Target sequence: MTTARRGQVYSVDAGGERGRHYYVIVSNDVRNRLLDSVLGAMVTSTDKSRVPSAVELSPDDPVTGYVVADVIDPLWEEEVAGRPRGVLSAPTMEKLDAALKIAFDLT

Starting binder sequence: SEAPEAKVAFGAEIAQEAIDAGDGNDPDVQKLVALLDLLQNAPLTEKEAQRLFLEAEEAILRIEDKQEARSQ

Structure prediction before any mutation:
């Protein structure tokens, strides 16, 4: 079970050679409550302005950069047990919802 | 609309926790402190501020990695 909620931002080293990044929780809150992991979309400082499935974070968001809907990692309960860095603004989360549909070819 | 002030406050908390843990001479901690000073005190355009926030956030991530490695 996790306490994480969709739209929250966490600092996580999700493993591999990627290193520590901010992640935006994108999994639904029923899943987040019932399972031992959540799904996070990675935030990068690399300019992704030409990528349709990436969203530039606004000054109203808790972190800076681009959230990339194509880069989804599982984040385990212990990695999201602490306090979130913050929550994406509603306008940014709406754009991320659209970017997720693009990334997964949904309508 | 208080997100820029909240970002500076969060960075300051991270820097202070690292200093309290004995890491005041760590280059990333020193860089974070310097970047926060600019963000609070310098006349910056929005674009300049965004660039400095990116640099500060990268320093924070490296500080958190170093602290996690020590706790293992």
């Amino acid at each position: 079970m996790t306490t994480a909620r969709r739209g929250q931002v966490y600092s996580v080293d999700a493993g591999g050679e990627r290193g520590r990044h901010y992640y935006v929780i994108v999994s639904n809150d029923v899943r987040n409550r019932l399972l031992d992991s959540v799904l996070g979309a990675m935030v990068t400082s690399t300019d992704k302005s030409r990528v349709p499935s990436a969203v530039e974070l606004s000054p109203d968001d808790p972190v800076t950069g681009y959230v990339v809907a194509d880069v989804i990692d599982p984040l385990w309960e212990e990695e999201v047990a602490g306090r979130p860095r913050g929550v994406l603004s509603a306008p940014t989360m709406e754009k991320l919802d659209a970017a997720l549909k693009i990334a997964f070819d949904l309508t | 609309s208080e997100a820029p002030e909240a970002k500076v406050a969060f960075g300051a908390e991270i820097a202070q926790e690292a200093i309290d843990a004995g890491d005041g001479n760590d280059p990333d901690v020193q860089k974070l402190v310097a970047l926060l000073d600019l963000l609070q005190n310098a006349p910056l355009t929005e674009k300049e501020a965004q660039r400095l926030f990116l640099e500060a956030e990268e320093a924070i991530l490296r500080i958190e990695d170093k602290q996690e490695a020590r706790s293992q």

The target was the mycobacterial growth inhibitor PemK, and the binder was a 72-residue helical miniprotein that faced it with helices 1 and 3. The site on PemK combined the strand residues Ser11, His21, Tyr22 and Arg85 with the loop residues Asp13, Arg20 and Ser45 and a loop stretch from Leu57 to Gly65. All structures were computed, and every effect came from comparing predicted interfaces, with nothing measured in the laboratory. Each candidate was made from the running best and judged against it.

## Candidate 1: L61A

The first replacement shortened the binder's Leu61, on helix 3, which lay against Arg20, His21 and Tyr22 of the target. The modelled interaction got weaker, and the starting design remained the running best. The candidate could not be placed with confidence, but alanine probably left bare a surface that leucine had covered.

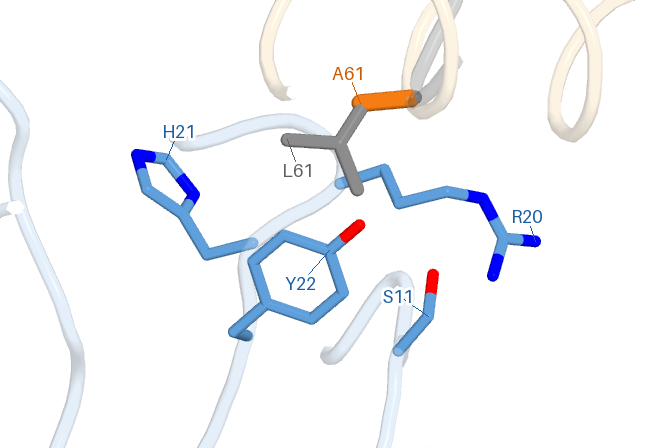
L61A laid onto the earlier pose near target Ser11, Arg20, His21 and Tyr22, with the old side chain gray, the new one orange and target residues blue. These views use one predicted model apiece and draw its polar contacts as dashes; some don't hold up in repeat predictions, and the text doesn't count them.

## Candidate 2: F53M and E57A

Both replacements were on helix 3. Phe53 only grazed the target's Thr64, whereas Glu57 rested against target Val63 and Thr64 and hydrogen-bonded to the threonine's backbone and side chain. The pair reduced predicted binding and was dropped. No reliable pose emerged. Alanine could not have made the glutamate's hydrogen bonds, a plausible cost, although the methionine may have contributed too.

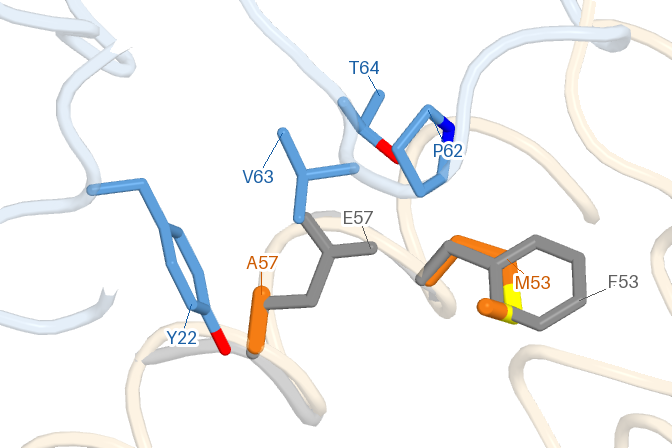
F53M and E57A laid onto the earlier pose near target Tyr22, Pro62, Val63 and Thr64.

## Candidate 3: E57Q

Here the binder's Glu57, hydrogen-bonded to target Thr64 and touching Val63, became an uncharged amide of similar size. The replacement was predicted to be neutral and was not kept. Glutamine can still form hydrogen bonds, which might explain the tolerance, but the pose was too uncertain to confirm this.

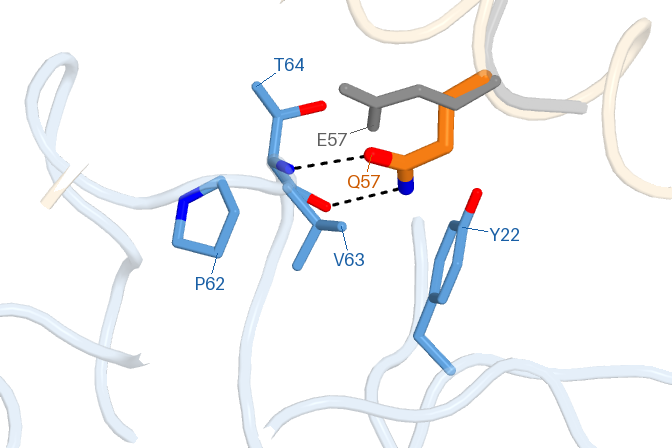
E57Q near target Tyr22, Pro62, Val63 and Thr64.

## Candidate 4: F10Y

This replacement added a hydroxyl to the binder's Phe10, a helix 1 residue lying against the target's Arg85. The candidate was a poorer predicted binder and was set aside. Its position on the target was uncertain, so it is only a guess that the hydroxyl lacked room or a partner.

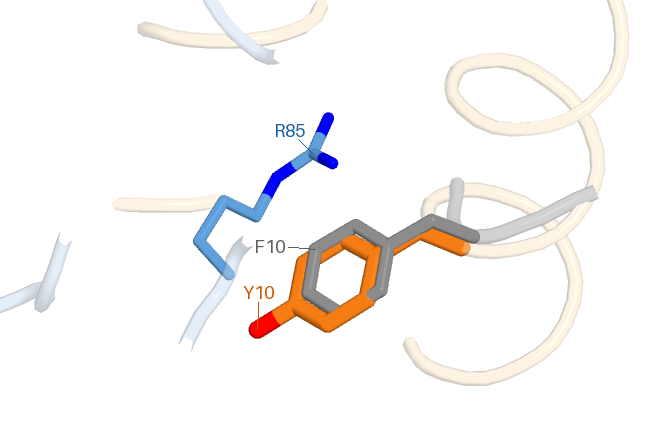
F10Y beside target Arg85.

## Candidate 5: P4V and L54M

Pro4, early in helix 1, had no lasting contact with the target, while Leu54 on helix 3 sat against target Ser45 and Thr64. With both replaced, predicted binding improved, and this candidate became the running best.

Val4 made no lasting contact either, and Met54 kept the leucine's partners. Elsewhere, the binder's Lys7 gained a hydrogen bond to the backbone of target Pro59. Flexible methionine may have fitted the loops better, or removing proline may have adjusted the start of helix 1. The two effects could not be separated.

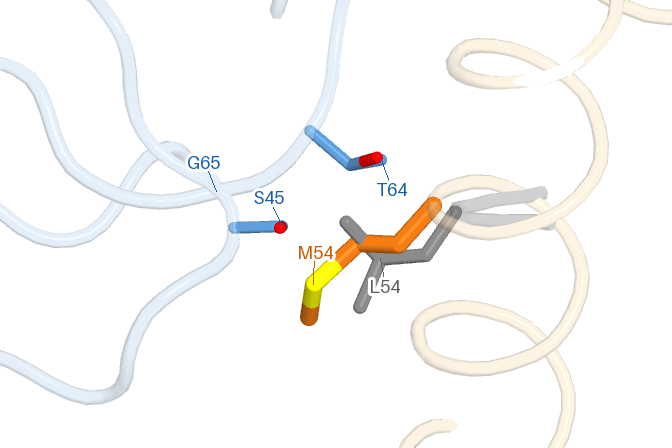
L54M near target Ser45, Thr64 and Gly65.

## Candidate 6: A3Y

The binder's Ala3, at the beginning of helix 1 and in contact with target Asp60, was exchanged for a large aromatic residue. The modelled interaction got much weaker, so alanine stayed. No dependable pose was found. The helix may have passed too close to the loop to accommodate a ring.

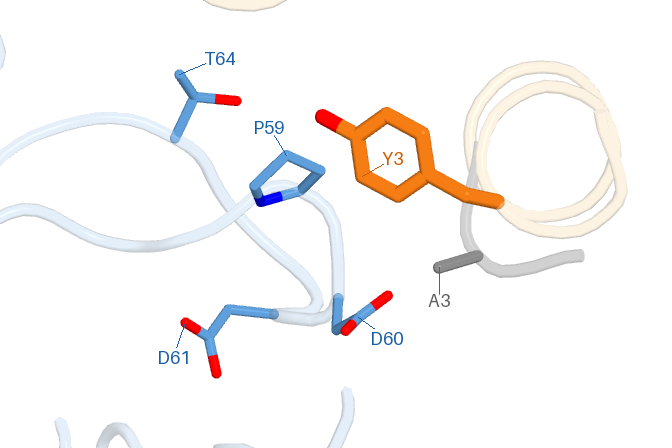
A3Y near target Pro59, Asp60, Asp61 and Thr64.

## Candidate 7: D65S

The binder's Asp65, on helix 3, leaned on the target's Arg20 and formed a salt bridge with it, while also sitting near the like charge of target Asp13. Serine was predicted to be beneficial and entered the running best.

Ser65 only brushed Arg20, and both the salt bridge and the close approach of negative charges were gone. Relief of repulsion probably outweighed the lost attraction, perhaps because the binder's Glu68 also paired with Arg20.

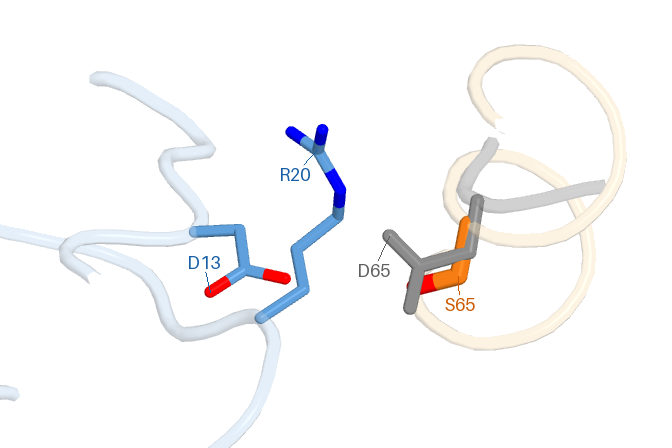
D65S near target Asp13 and Arg20.

## Candidate 8: E64I and E68K

Two glutamates toward the end of helix 3 were replaced. Glu64 hydrogen-bonded to the target's Ser11, and Glu68 made a salt bridge with target Arg20 while lying close to Asp13. Predicted binding fell sharply, and both glutamates were retained.

The candidate had no trustworthy pose. Isoleucine's side chain cannot hydrogen-bond, and lysine would put a positive charge near the arginine, so either or both could have been responsible.

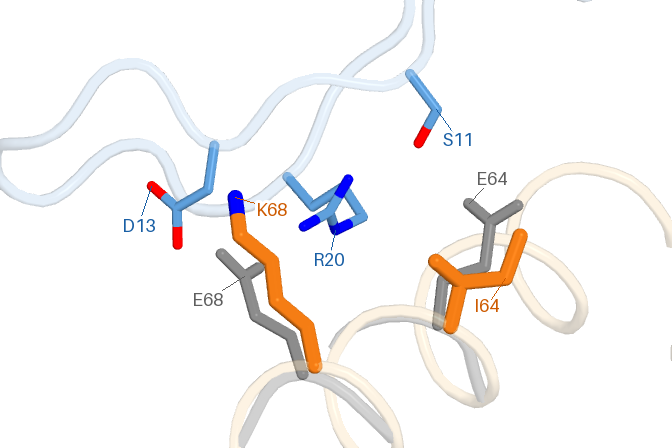
E64I and E68K laid onto the earlier pose near target Ser11, Asp13 and Arg20.

## Candidate 9: M54Q

In the running best, the binder's Met54 touched target Ser45, and its backbone hydrogen-bonded to target Thr64. Exchanging it for glutamine gave a far poorer predicted binder, which was discarded. The pose was unresolved, but since the two side chains are similar in length, the likelier problem was a polar amide where a nonpolar group had been.

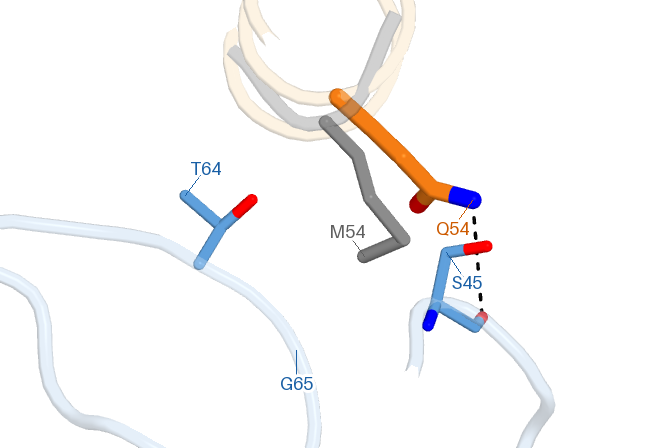
M54Q near target Ser45, Thr64 and Gly65.

## Candidate 10: F53R

The binder's Phe53, by now resting against target Thr64, was replaced with a long, positively charged residue. This was predicted to be deleterious, and phenylalanine stayed.

Arg53 still touched Thr64, but the binder's Glu57 lost its hydrogen bonds to that threonine. It instead formed a hydrogen bond with target Tyr22 and a salt bridge with target Arg85. The binder's Glu46 also left target Pro59. The new polar contacts apparently did not make up for the loosened hold on the loop.

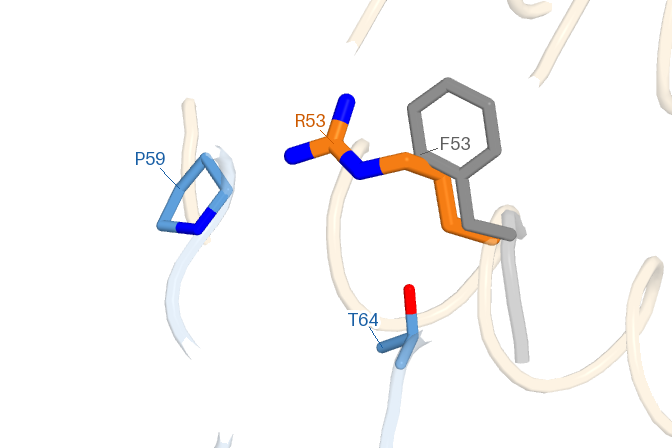
F53R near target Pro59 and Thr64.

## Candidate 11: K7L and E46L

Leucine replaced two charged binder residues. Lys7 on helix 1 hydrogen-bonded to the backbone of target Pro59 and Asp61 and lay against Pro62, while Glu46 on helix 3 touched Pro59. The modelled interaction became far weaker, and neither replacement was carried forward.

No confident placement was obtained. Leucine has no side-chain donor for the loop's carbonyls, which made the loss of lysine a reasonable suspect, although K7L was never tested alone.

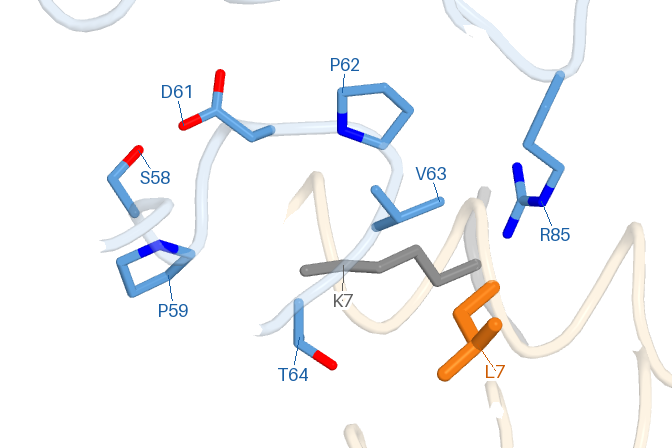
K7L laid onto the earlier pose beside the target loop that includes Pro59, Asp61 and Pro62.

## Candidate 12: E58D

The binder's Glu58, on helix 3, both hydrogen-bonded to target Ser45 and rested against it. Shortening it by one methylene produced a better predicted binder, which took over as the running best.

Asp58 kept the hydrogen bond without the accompanying packing. A shorter, less flexible side chain may have reached the serine with less strain or less loss of freedom.

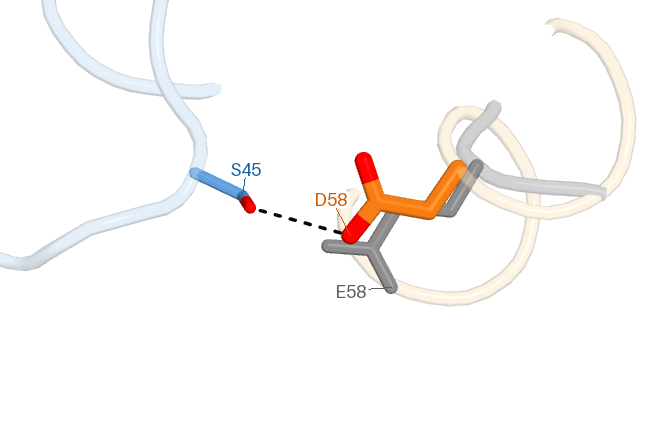
E58D beside target Ser45.

## Candidate 13: Q50I and E57Q

On helix 3, Gln50 lay against the target's Pro59 and Thr64. Glu57 touched target Tyr22, Val63 and Thr64 and hydrogen-bonded to the threonine's backbone and side chain. Together the replacements greatly reduced predicted binding, and they were rejected.

Ile50 had no lasting contact. Gln57 still touched Tyr22 and Val63, but held Thr64 only through the backbone hydrogen bond. The binder's Glu46, Phe53 and Met54 lost contact with target Pro59, Thr64 and Ser45, respectively, suggesting that this part of the helix had shifted. The earlier neutrality of E57Q cast suspicion on isoleucine, but that result came from a different background and did not settle the matter.

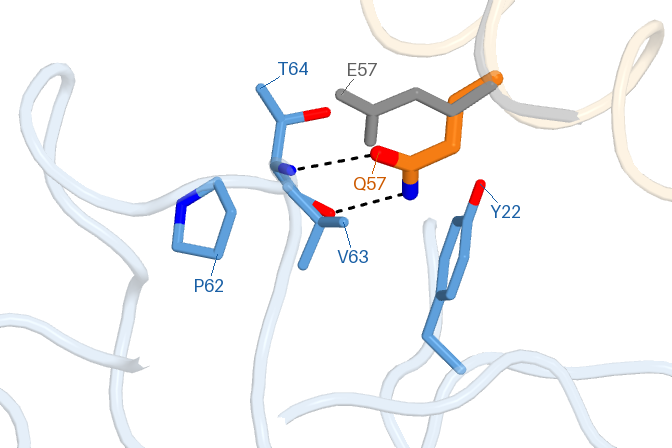
E57Q near target Tyr22, Pro62, Val63 and Thr64.

## Candidate 14: I14T

The binder's Ile14, on helix 1, had no persistent contact with the target and was replaced with smaller, more polar threonine. The modelled interaction got stronger, making this the new running best. Thr14 made no persistent contact either, so the contacts did not explain the gain. An indirect effect on how the binder's helices sat together was possible.

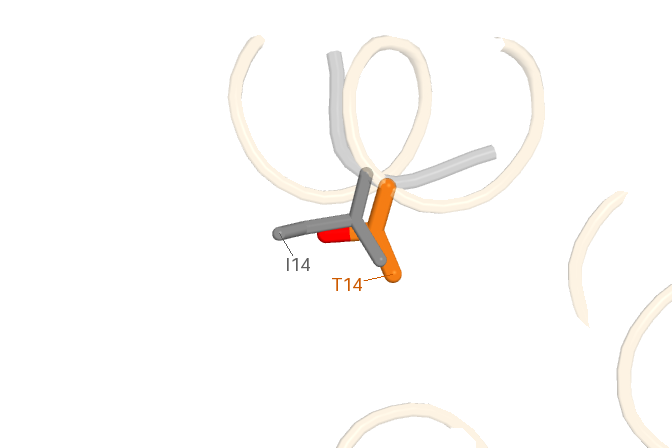
I14T, with no target residue close enough to be drawn.

## Candidate 15: Q40K and M54Q

Gln40, on helix 2, made no regular contact with the target, while Met54 now lay across target Ser45, Thr64 and Gly65. The combination was predicted to be deleterious and was not adopted.

Lys40 remained out of regular contact, and Gln54 kept only Ser45. The binder's Gln50 and Phe53 came away from target Thr64, and its Asp58 lost the hydrogen bond to Ser45. These losses surrounded position 54, consistent with glutamine unsettling that patch.

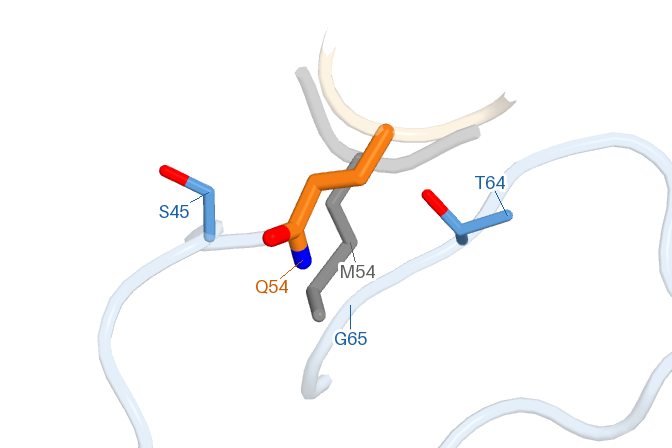
M54Q near target Ser45, Thr64 and Gly65.

## Candidate 16: D58E

This replacement returned the binder's Asp58, hydrogen-bonded to target Ser45, to the original glutamate. Predicted binding was reduced, so aspartate remained. Glu58 kept the hydrogen bond and again leaned on the serine. Comparisons in both directions thus favored the shorter acid, probably for its geometry, even though it made less contact.

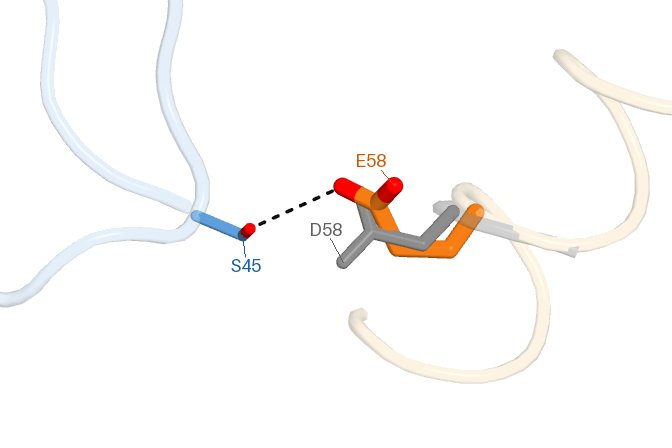
D58E beside target Ser45.

## Candidate 17: M54Q

The binder's Met54, spanning target Ser45, Thr64 and Gly65, was changed to glutamine with Gln40 left in place. The result was a much poorer predicted binder, and the running best stood.

Gln54 only skimmed those residues, and the binder's Gln50 and Phe53 again lost target Thr64. A nonpolar side chain here seemed to support its neighbors' contacts as well as its own. The loss had been milder with Q40K present, for reasons the contacts did not reveal.

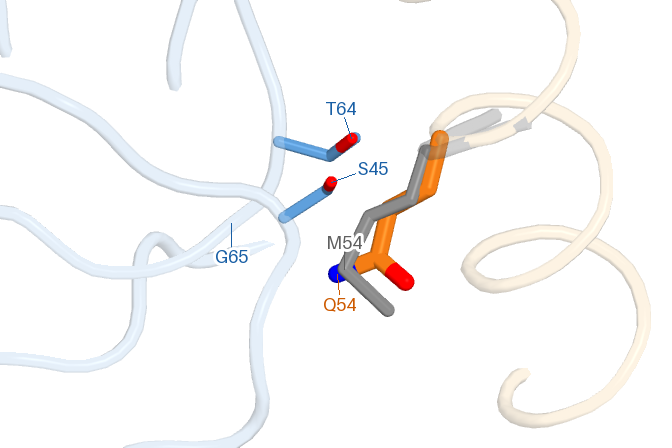
M54Q near target Ser45, Thr64 and Gly65.

## Candidate 18: G11Y and E46P

The binder's Gly11, on helix 1, had no sustained target contact, and its Glu46, on helix 3, touched target Pro59. Replacing both left predicted binding essentially unchanged, and neither replacement was kept.

Tyr11 lightly touched the target's Thr64 and Arg85, while Pro46 made no sustained contact and the binder's Gln50 lost target Pro59. These changes may each have mattered little, or they may have offset one another.

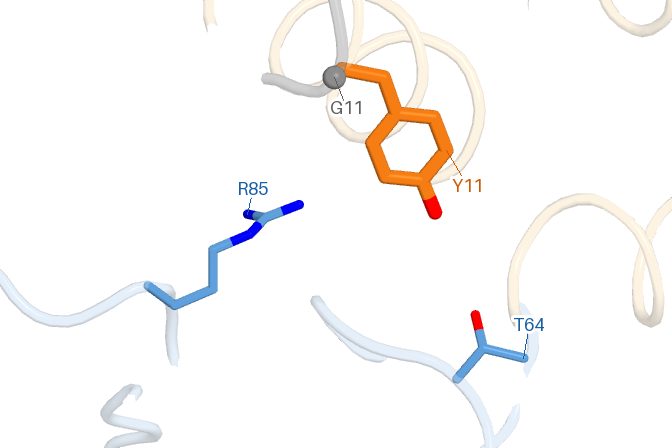
G11Y near target Thr64 and Arg85.

## The overall best design

Candidate 14 was the best overall, carrying P4V, I14T, L54M, E58D and D65S. It was a far better predicted binder than the starting design, and its interface was modelled with confidence.

Final binder sequence: SEAVEAKVAFGAETAQEAIDAGDGNDPDVQKLVALLDLLQNAPLTEKEAQRLFMEAEDAILRIESKQEARSQ

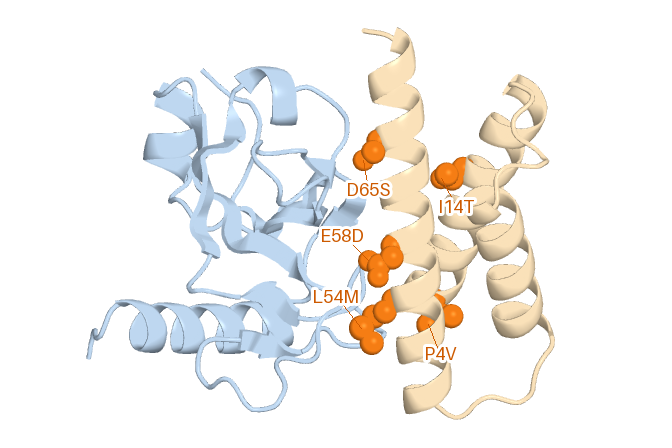
The whole final complex, with the target pale blue, the binder pale orange and the side chains that differ from the start as orange spheres.

## What this target wants from a binder

The predictions favored a helix 3 that stayed seated on the target's Thr64 loop. The clearest preference was at binder position 54, where nonpolar methionine covered target Ser45, Thr64 and Gly65 and glutamine was repeatedly disfavored. Binder Gln50, Phe53 and Glu57 also gathered around Thr64, with phenylalanine preferred to arginine at 53 and a hydrogen-bonding side chain apparently useful at 57. Short aspartate suited binder position 58, opposite target Ser45, and position 61 favored leucine over alanine against target Arg20, His21 and Tyr22.

Near the target's Asp13 and Arg20, the predictions favored small, neutral serine at binder position 65. They also supported keeping binder Glu64 for target Ser11 and Glu68 for Arg20, although those two were only tested together.

On helix 1, the favored residues were small alanine at 3, phenylalanine at 10 against target Arg85 and, less certainly, lysine at 7 to hydrogen-bond to the loop backbone. Threonine was preferred at 14 despite having no steady target contact. The changes to avoid, on these predictions, were tyrosine at binder position 3 or 10, an acid at 65 close to target Asp13, and replacements that pulled helix 3 away from Thr64, even when they created a salt bridge elsewhere.